# Fitting a nanobody to the strands of a DUF2917 protein

An exposed β-strand poses a mixed chemical problem: its backbone offers hydrogen bonds, while its side chains can be oily, polar or charged. The site on this DUF2917 family protein from Seleniivibrio has all three kinds, and a nanobody must accommodate them together.

Target sequence: MTTKQELRLKRFQTKGFEDARSISIYCTEGSLWVTAGNSLGDRVVYAGKEIHIIASGKVVVEALADSVSFVTVMADMPQPHAKTADNN

Starting nanobody: QVQLVESGGGSVQAGGSLRLSCVASGDTALILLVGWFRQAPGKEREGVAALITFSGSTYYADSVKGRFTVSLDNAKNTVYLQMNSLKPEDTALYYCAASYWATSDVFEPEEYDYWGQGTQVTVSA

Both chains are numbered sequentially, without an antibody numbering scheme. The structures and binding effects described here may be plausible, but they are computed, not measured. Each design alters the template, meaning the best design so far, and is compared with it. Changes are always in the nanobody, and target residues are identified as such.

## CDR3 and the neighbouring loops

What follows from Ala102→Pro with Asp113→Gly? In CDR3, Ala102 packs against target His52 and shares a backbone hydrogen bond with it, while Asp113 forms a salt bridge to target Arg43. The pair is predicted to be very harmful, leaving no reliable pose. Proline lacks a backbone NH and glycine has no charge, so either interaction could be at stake.

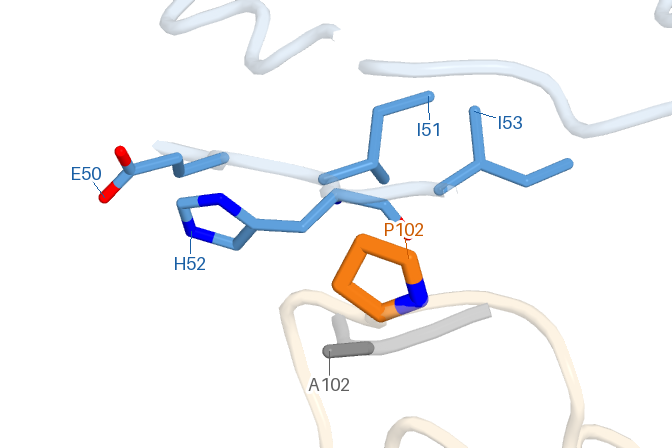
Ala102→Pro, overlaid on the earlier pose by target Glu50 to Ile53, with the old side chain gray, the new one orange and the target blue. The close-ups each come from a single predicted structure, whose polar contacts are dashed; only those that persist from model to model count as bonds in the text.

How does Phe54→Leu fare alongside Asp113→Tyr? Phe54, in CDR2, rests on target His52, and Asp113 pairs with target Arg43. This design is far inferior by the score and cannot be placed confidently. Losing the aromatic contact, the salt bridge or both may be responsible.

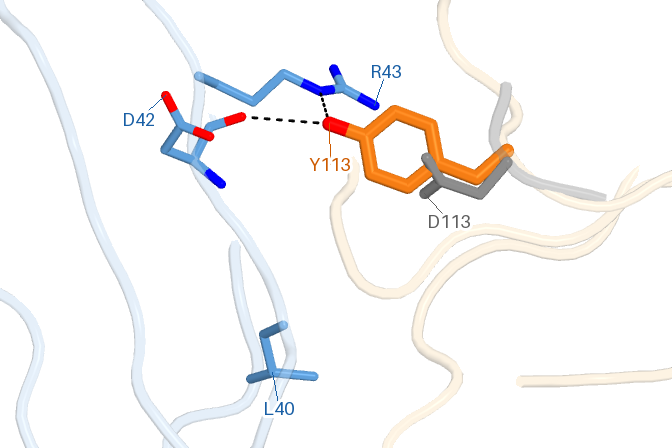
Asp113→Tyr near target Leu40, Asp42 and Arg43.

Now take Leu32→Val and Ser104→Tyr: what is expected? Leu32, in CDR1, covers target His52, Ile53 and Ile54, and CDR3's Ser104 bonds backbone to backbone with target Glu50. A weaker binder is expected. The shorter valine no longer reaches target His52, and tyrosine packs on target Glu50 without the hydrogen bond. Glu111 also loses its salt bridge to target Arg43. These losses probably outweigh a new contact between Phe54 and target Ile54.

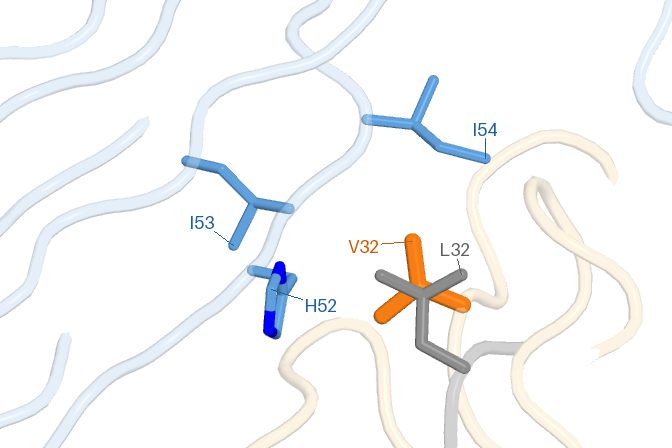
Leu32→Val beside target His52, Ile53 and Ile54.

What about Ala102→Val with Thr103→Phe? Ala102 lies against target His52, whereas Thr103 only grazes target Glu50 and Ile51. The combination is predicted to be harmful, and no dependable pose emerges. Two larger side chains might hinder the close approach that backbone pairing requires.

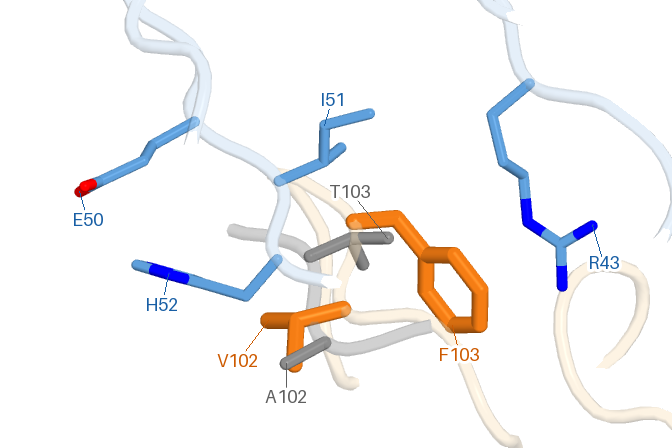
Ala102→Val and Thr103→Phe, overlaid on the earlier pose near target Arg43, Glu50, Ile51 and His52.

Where do Leu32→Phe and Thr103→Val lead? The leucine spans target His52 to Ile54, and the threonine brushes the same strand. The result is expected to be a much weaker binder, with its placement uncertain. A rigid ring may fit poorly at 32, though this design alone cannot separate the changes.

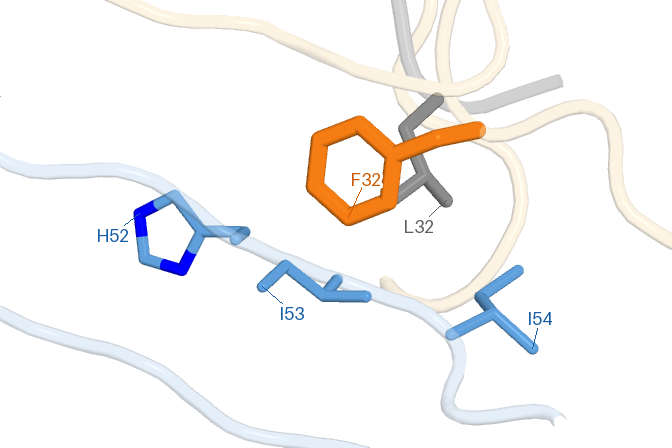
Leu32→Phe by target His52, Ile53 and Ile54.

And if Thr103→Val comes with Glu111→Asp? Thr103 makes little contact, while CDR3's Glu111 holds target Arg43 through a salt bridge and a backbone hydrogen bond. This design is superior by the score and becomes the template. Asp111 keeps both interactions, Val103 remains peripheral, and Ala102 stops packing on target His52, so the contacts do not explain the gain. Valine's acceptability here does cast suspicion on Phe32 in the previous design.

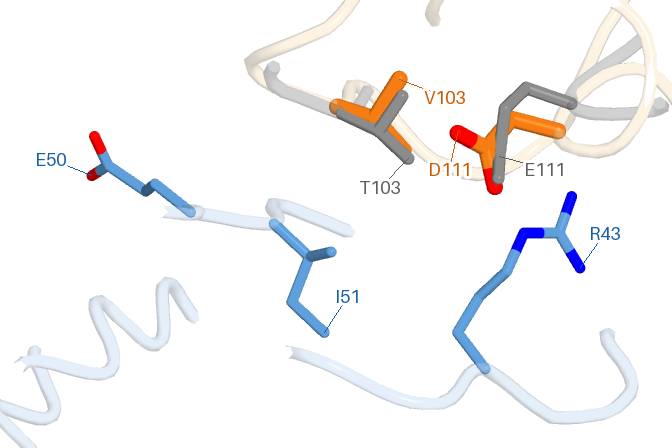
Glu111→Asp and Thr103→Val with target Arg43, Glu50 and Ile51.

## The target's Leu40 loop and His52 strand

What happens with Leu32→Gly and Tyr100→Asp? Leu32 sits on the target's His52 strand, and Tyr100, in CDR3, leans on target Leu40. Together the changes are predicted to be severely harmful, and the model finds no convincing pose. Glycine removes a side chain and aspartate brings charge toward an oily residue, both plausible costs.

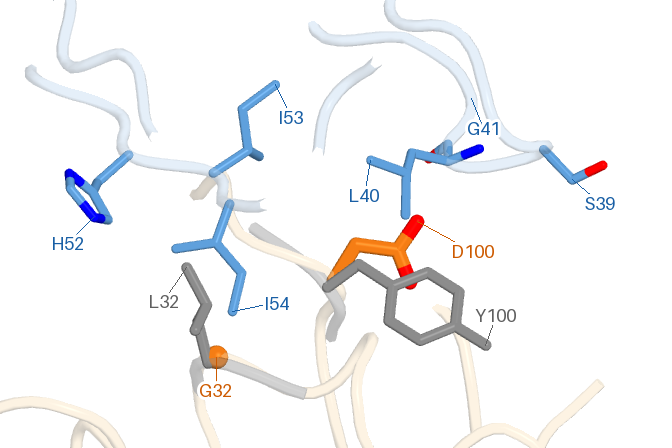
Leu32→Gly and Tyr100→Asp, overlaid on the earlier pose by target Ser39 to Gly41 and His52 to Ile54.

How do Ile52→Thr and Tyr100→Pro compare with the template? The nanobody's Ile52, in CDR2, has no lasting target contact, while Tyr100 touches target Leu40. By the score, the design is inferior. Proline still meets that leucine, Thr52 makes no steady contact, and Val103 gains packing on target Ile51. With no contact lost, the cause is unclear, though proline may constrain the loop.

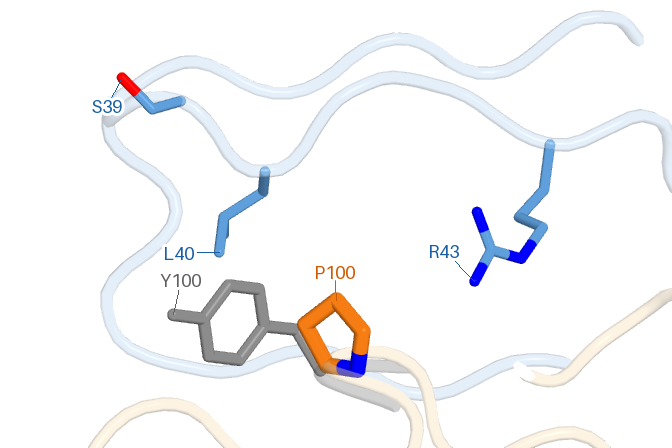
Tyr100→Pro near target Ser39, Leu40 and Arg43.

What comes of Phe54→Asn plus Asp113→Ile? The old residues engage target His52 and Arg43, respectively. Predicted binding is much weaker, with no trustworthy pose. Again an aromatic ring and a negative charge disappear together, so their contributions cannot be separated.

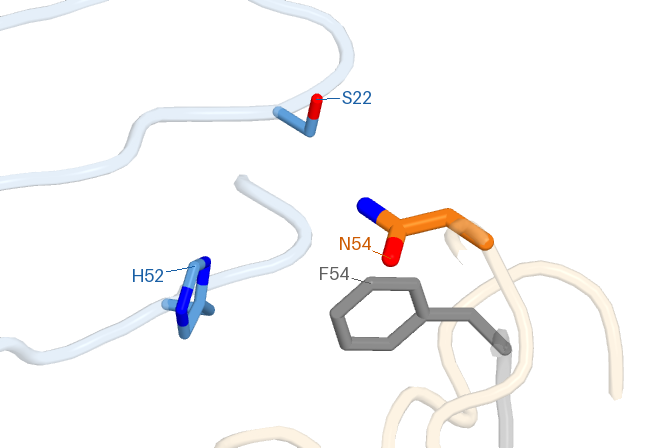
Phe54→Asn beside target Ser22 and His52.

Suppose Phe54→Asn accompanies Trp101→Gln instead: what then? Phe54 contacts target His52. Trp101, in CDR3, nestles among target Val34, Ala36, Leu40 to Arg43, Ile51 and Ile53, and hydrogen-bonds to the backbone of target Leu40. The design is far inferior by the score and has no well-defined pose. Glutamine can donate a hydrogen bond but probably cannot replace the indole's broad nonpolar surface. Asn54 may share the blame.

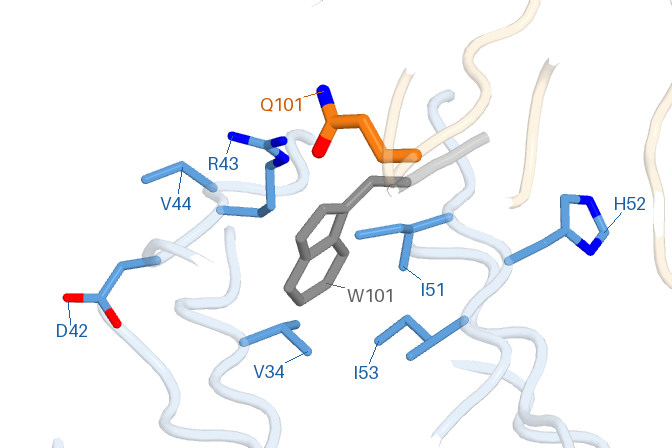
Trp101→Gln among target Val34, Asp42, Arg43, Ile51 and Ile53.

## Along the target strand from Gly48 to Ile54

What does Val103→Leu do by itself? Valine makes only glancing contact with target Glu50 and Ile51. The change is predicted to be very harmful. Leucine does pack on target Ile51, but Leu30 leaves target Ile54, Trp101 leaves target Gly41, and Asp111 loses its salt bridge to target Arg43. The extra bulk seems to buy one contact by disturbing others.

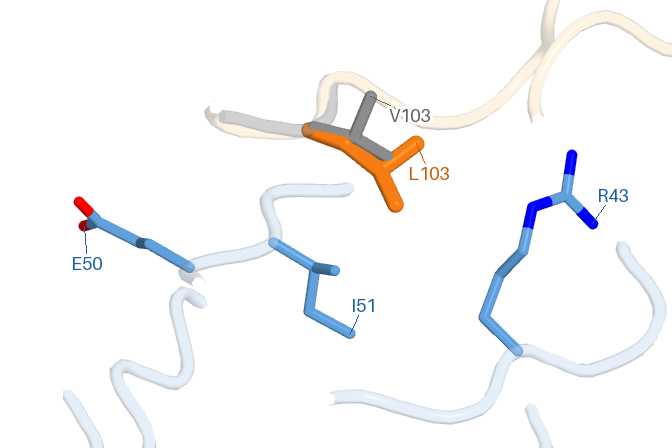
Val103→Leu near target Arg43, Glu50 and Ile51.

What is the effect of Ser104→Ala? In this template, serine packs on target Glu50 and bonds to its backbone through both main chain and side chain. A far weaker binder is expected. Alanine scarcely reaches that glutamate, the pose shifts, and Ala102 gains contact with target His52 as Phe54 loses it. The hydroxyl apparently helps hold the strands in register.

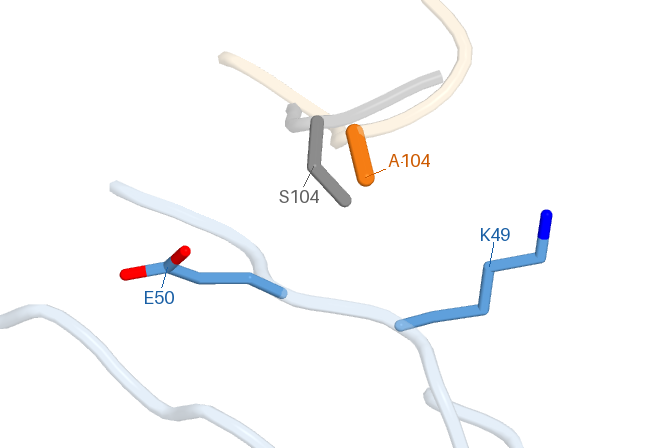
Ser104→Ala by target Lys49 and Glu50, with the old binder overlaid on the new pose.

How does Leu32→Asn turn out? Leucine packs across target His52, Ile53 and Ile54. The change is predicted to be very helpful and enters the template. Asparagine hydrogen-bonds to both the backbone and side chain of target His52. Phe54 picks up target Ile54 as Leu30 releases it, and Asp111 loses its bridge to target Arg43. The new hydrogen bonds likely outweigh the losses, and side chains of leucine, valine, phenylalanine or glycine could not supply them.

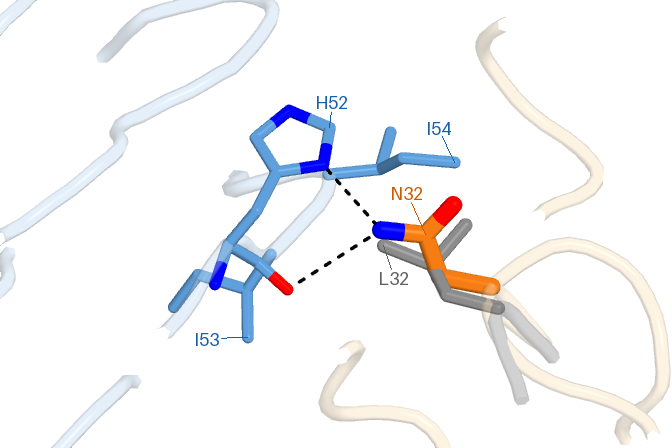
Leu32→Asn with target His52, Ile53 and Ile54.

What does Ala102→Val do alone? Alanine's remaining contact is its backbone hydrogen bond with target His52. The design is far inferior by the score, and its pose is uncertain. Valine generally suits strands, but its branched side chain may be too wide here.

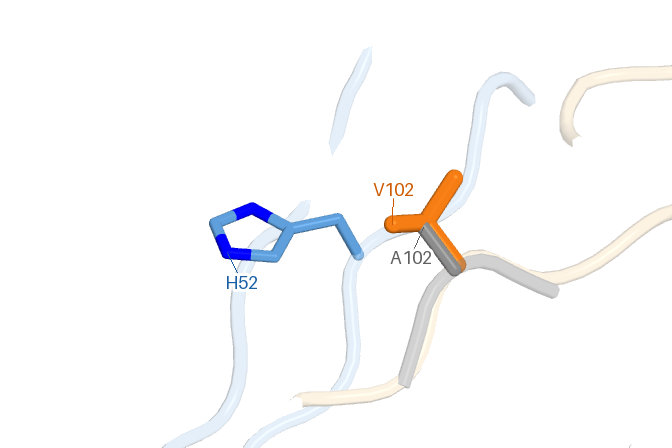
Ala102→Val next to target His52.

What results from Thr53→Ser with Ser104→Asn? The nanobody's Thr53, in CDR2, has no steady target contact, while Ser104 bonds to the backbone of target Glu50. This is expected to be a stronger binder, and both changes carry forward. Asn104 preserves those bonds, adds one to the backbone of target Gly48 and packs on target Lys49, which also gains a salt bridge from Asp111. Ser53 still makes no lasting contact. The amide's longer reach is a plausible explanation, although neither change is tested alone.

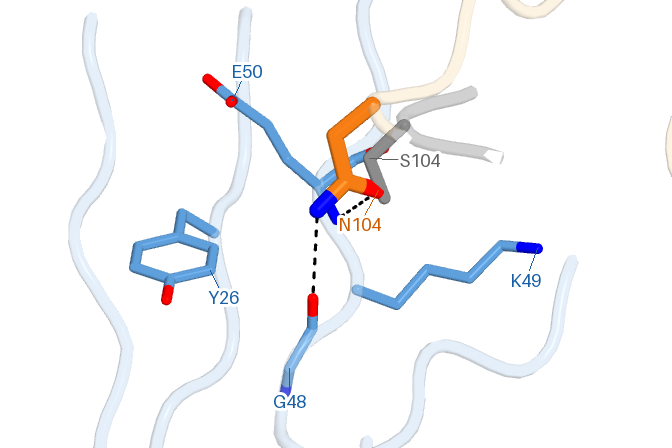
Ser104→Asn near target Tyr26, Gly48, Lys49 and Glu50.

How do Ala102→Val and Asn104→Asp behave together? Ala102 pairs with the backbone of target His52, and Asn104 with those of target Gly48 and Glu50. The combination is predicted to be strongly harmful. Val102 keeps its hydrogen bond, but the pose shifts and Asn32 loses its bond to the target backbone. Asp104 gives up target Gly48 and the main-chain pairing, and brings negative charge close to target Glu50. Repulsion may contribute, though Val102 is already costly alone.

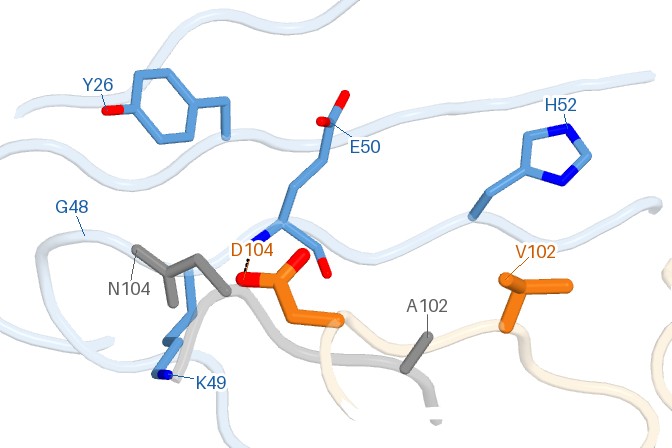
Asn104→Asp and Ala102→Val with target Gly48, Lys49, Glu50 and His52.

## The whole interface

The best design carries Leu32→Asn, Thr53→Ser, Thr103→Val, Ser104→Asn and Glu111→Asp. It is far superior to the starting nanobody by the score, and its interface is modelled with confidence.

Final nanobody: QVQLVESGGGSVQAGGSLRLSCVASGDTALINLVGWFRQAPGKEREGVAALISFSGSTYYADSVKGRFTVSLDNAKNTVYLQMNSLKPEDTALYYCAASYWAVNDVFEPEDYDYWGQGTQVTVSA

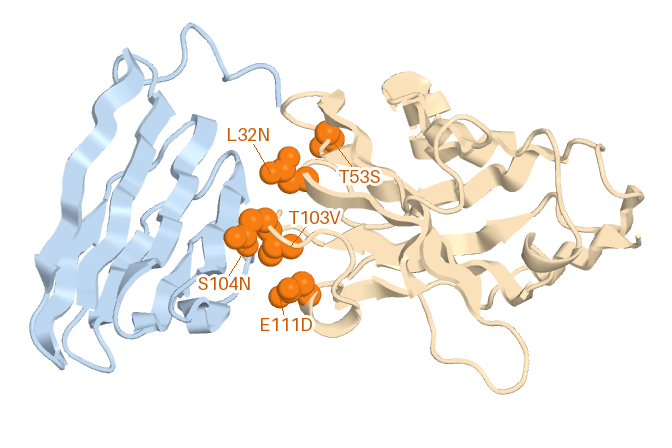
The final complex, with the target pale blue, the nanobody pale orange and the changed side chains as orange spheres.

For this target, the predictions favor satisfying the strand from Gly48 to His52 with hydrogen bonds. In the nanobody, that means asparagine at 32, a small alanine at 102 and a neutral hydrogen-bond donor, preferably asparagine, at 104, with a compact valine at 103.

They also support keeping Trp101 in its largely nonpolar pocket, Tyr100 against target Leu40, Phe54 across target Ser22, His52, Ile54 and Met74, and acids at 111 and 113 facing target Lys49 and Arg43. This evidence is less direct, because those positions change only in pairs. The things to avoid are extra bulk at 102 or 103, loss of the polar side chain at 104 and, more tentatively, proline at 100 or 102 and negative charge beside target Glu50.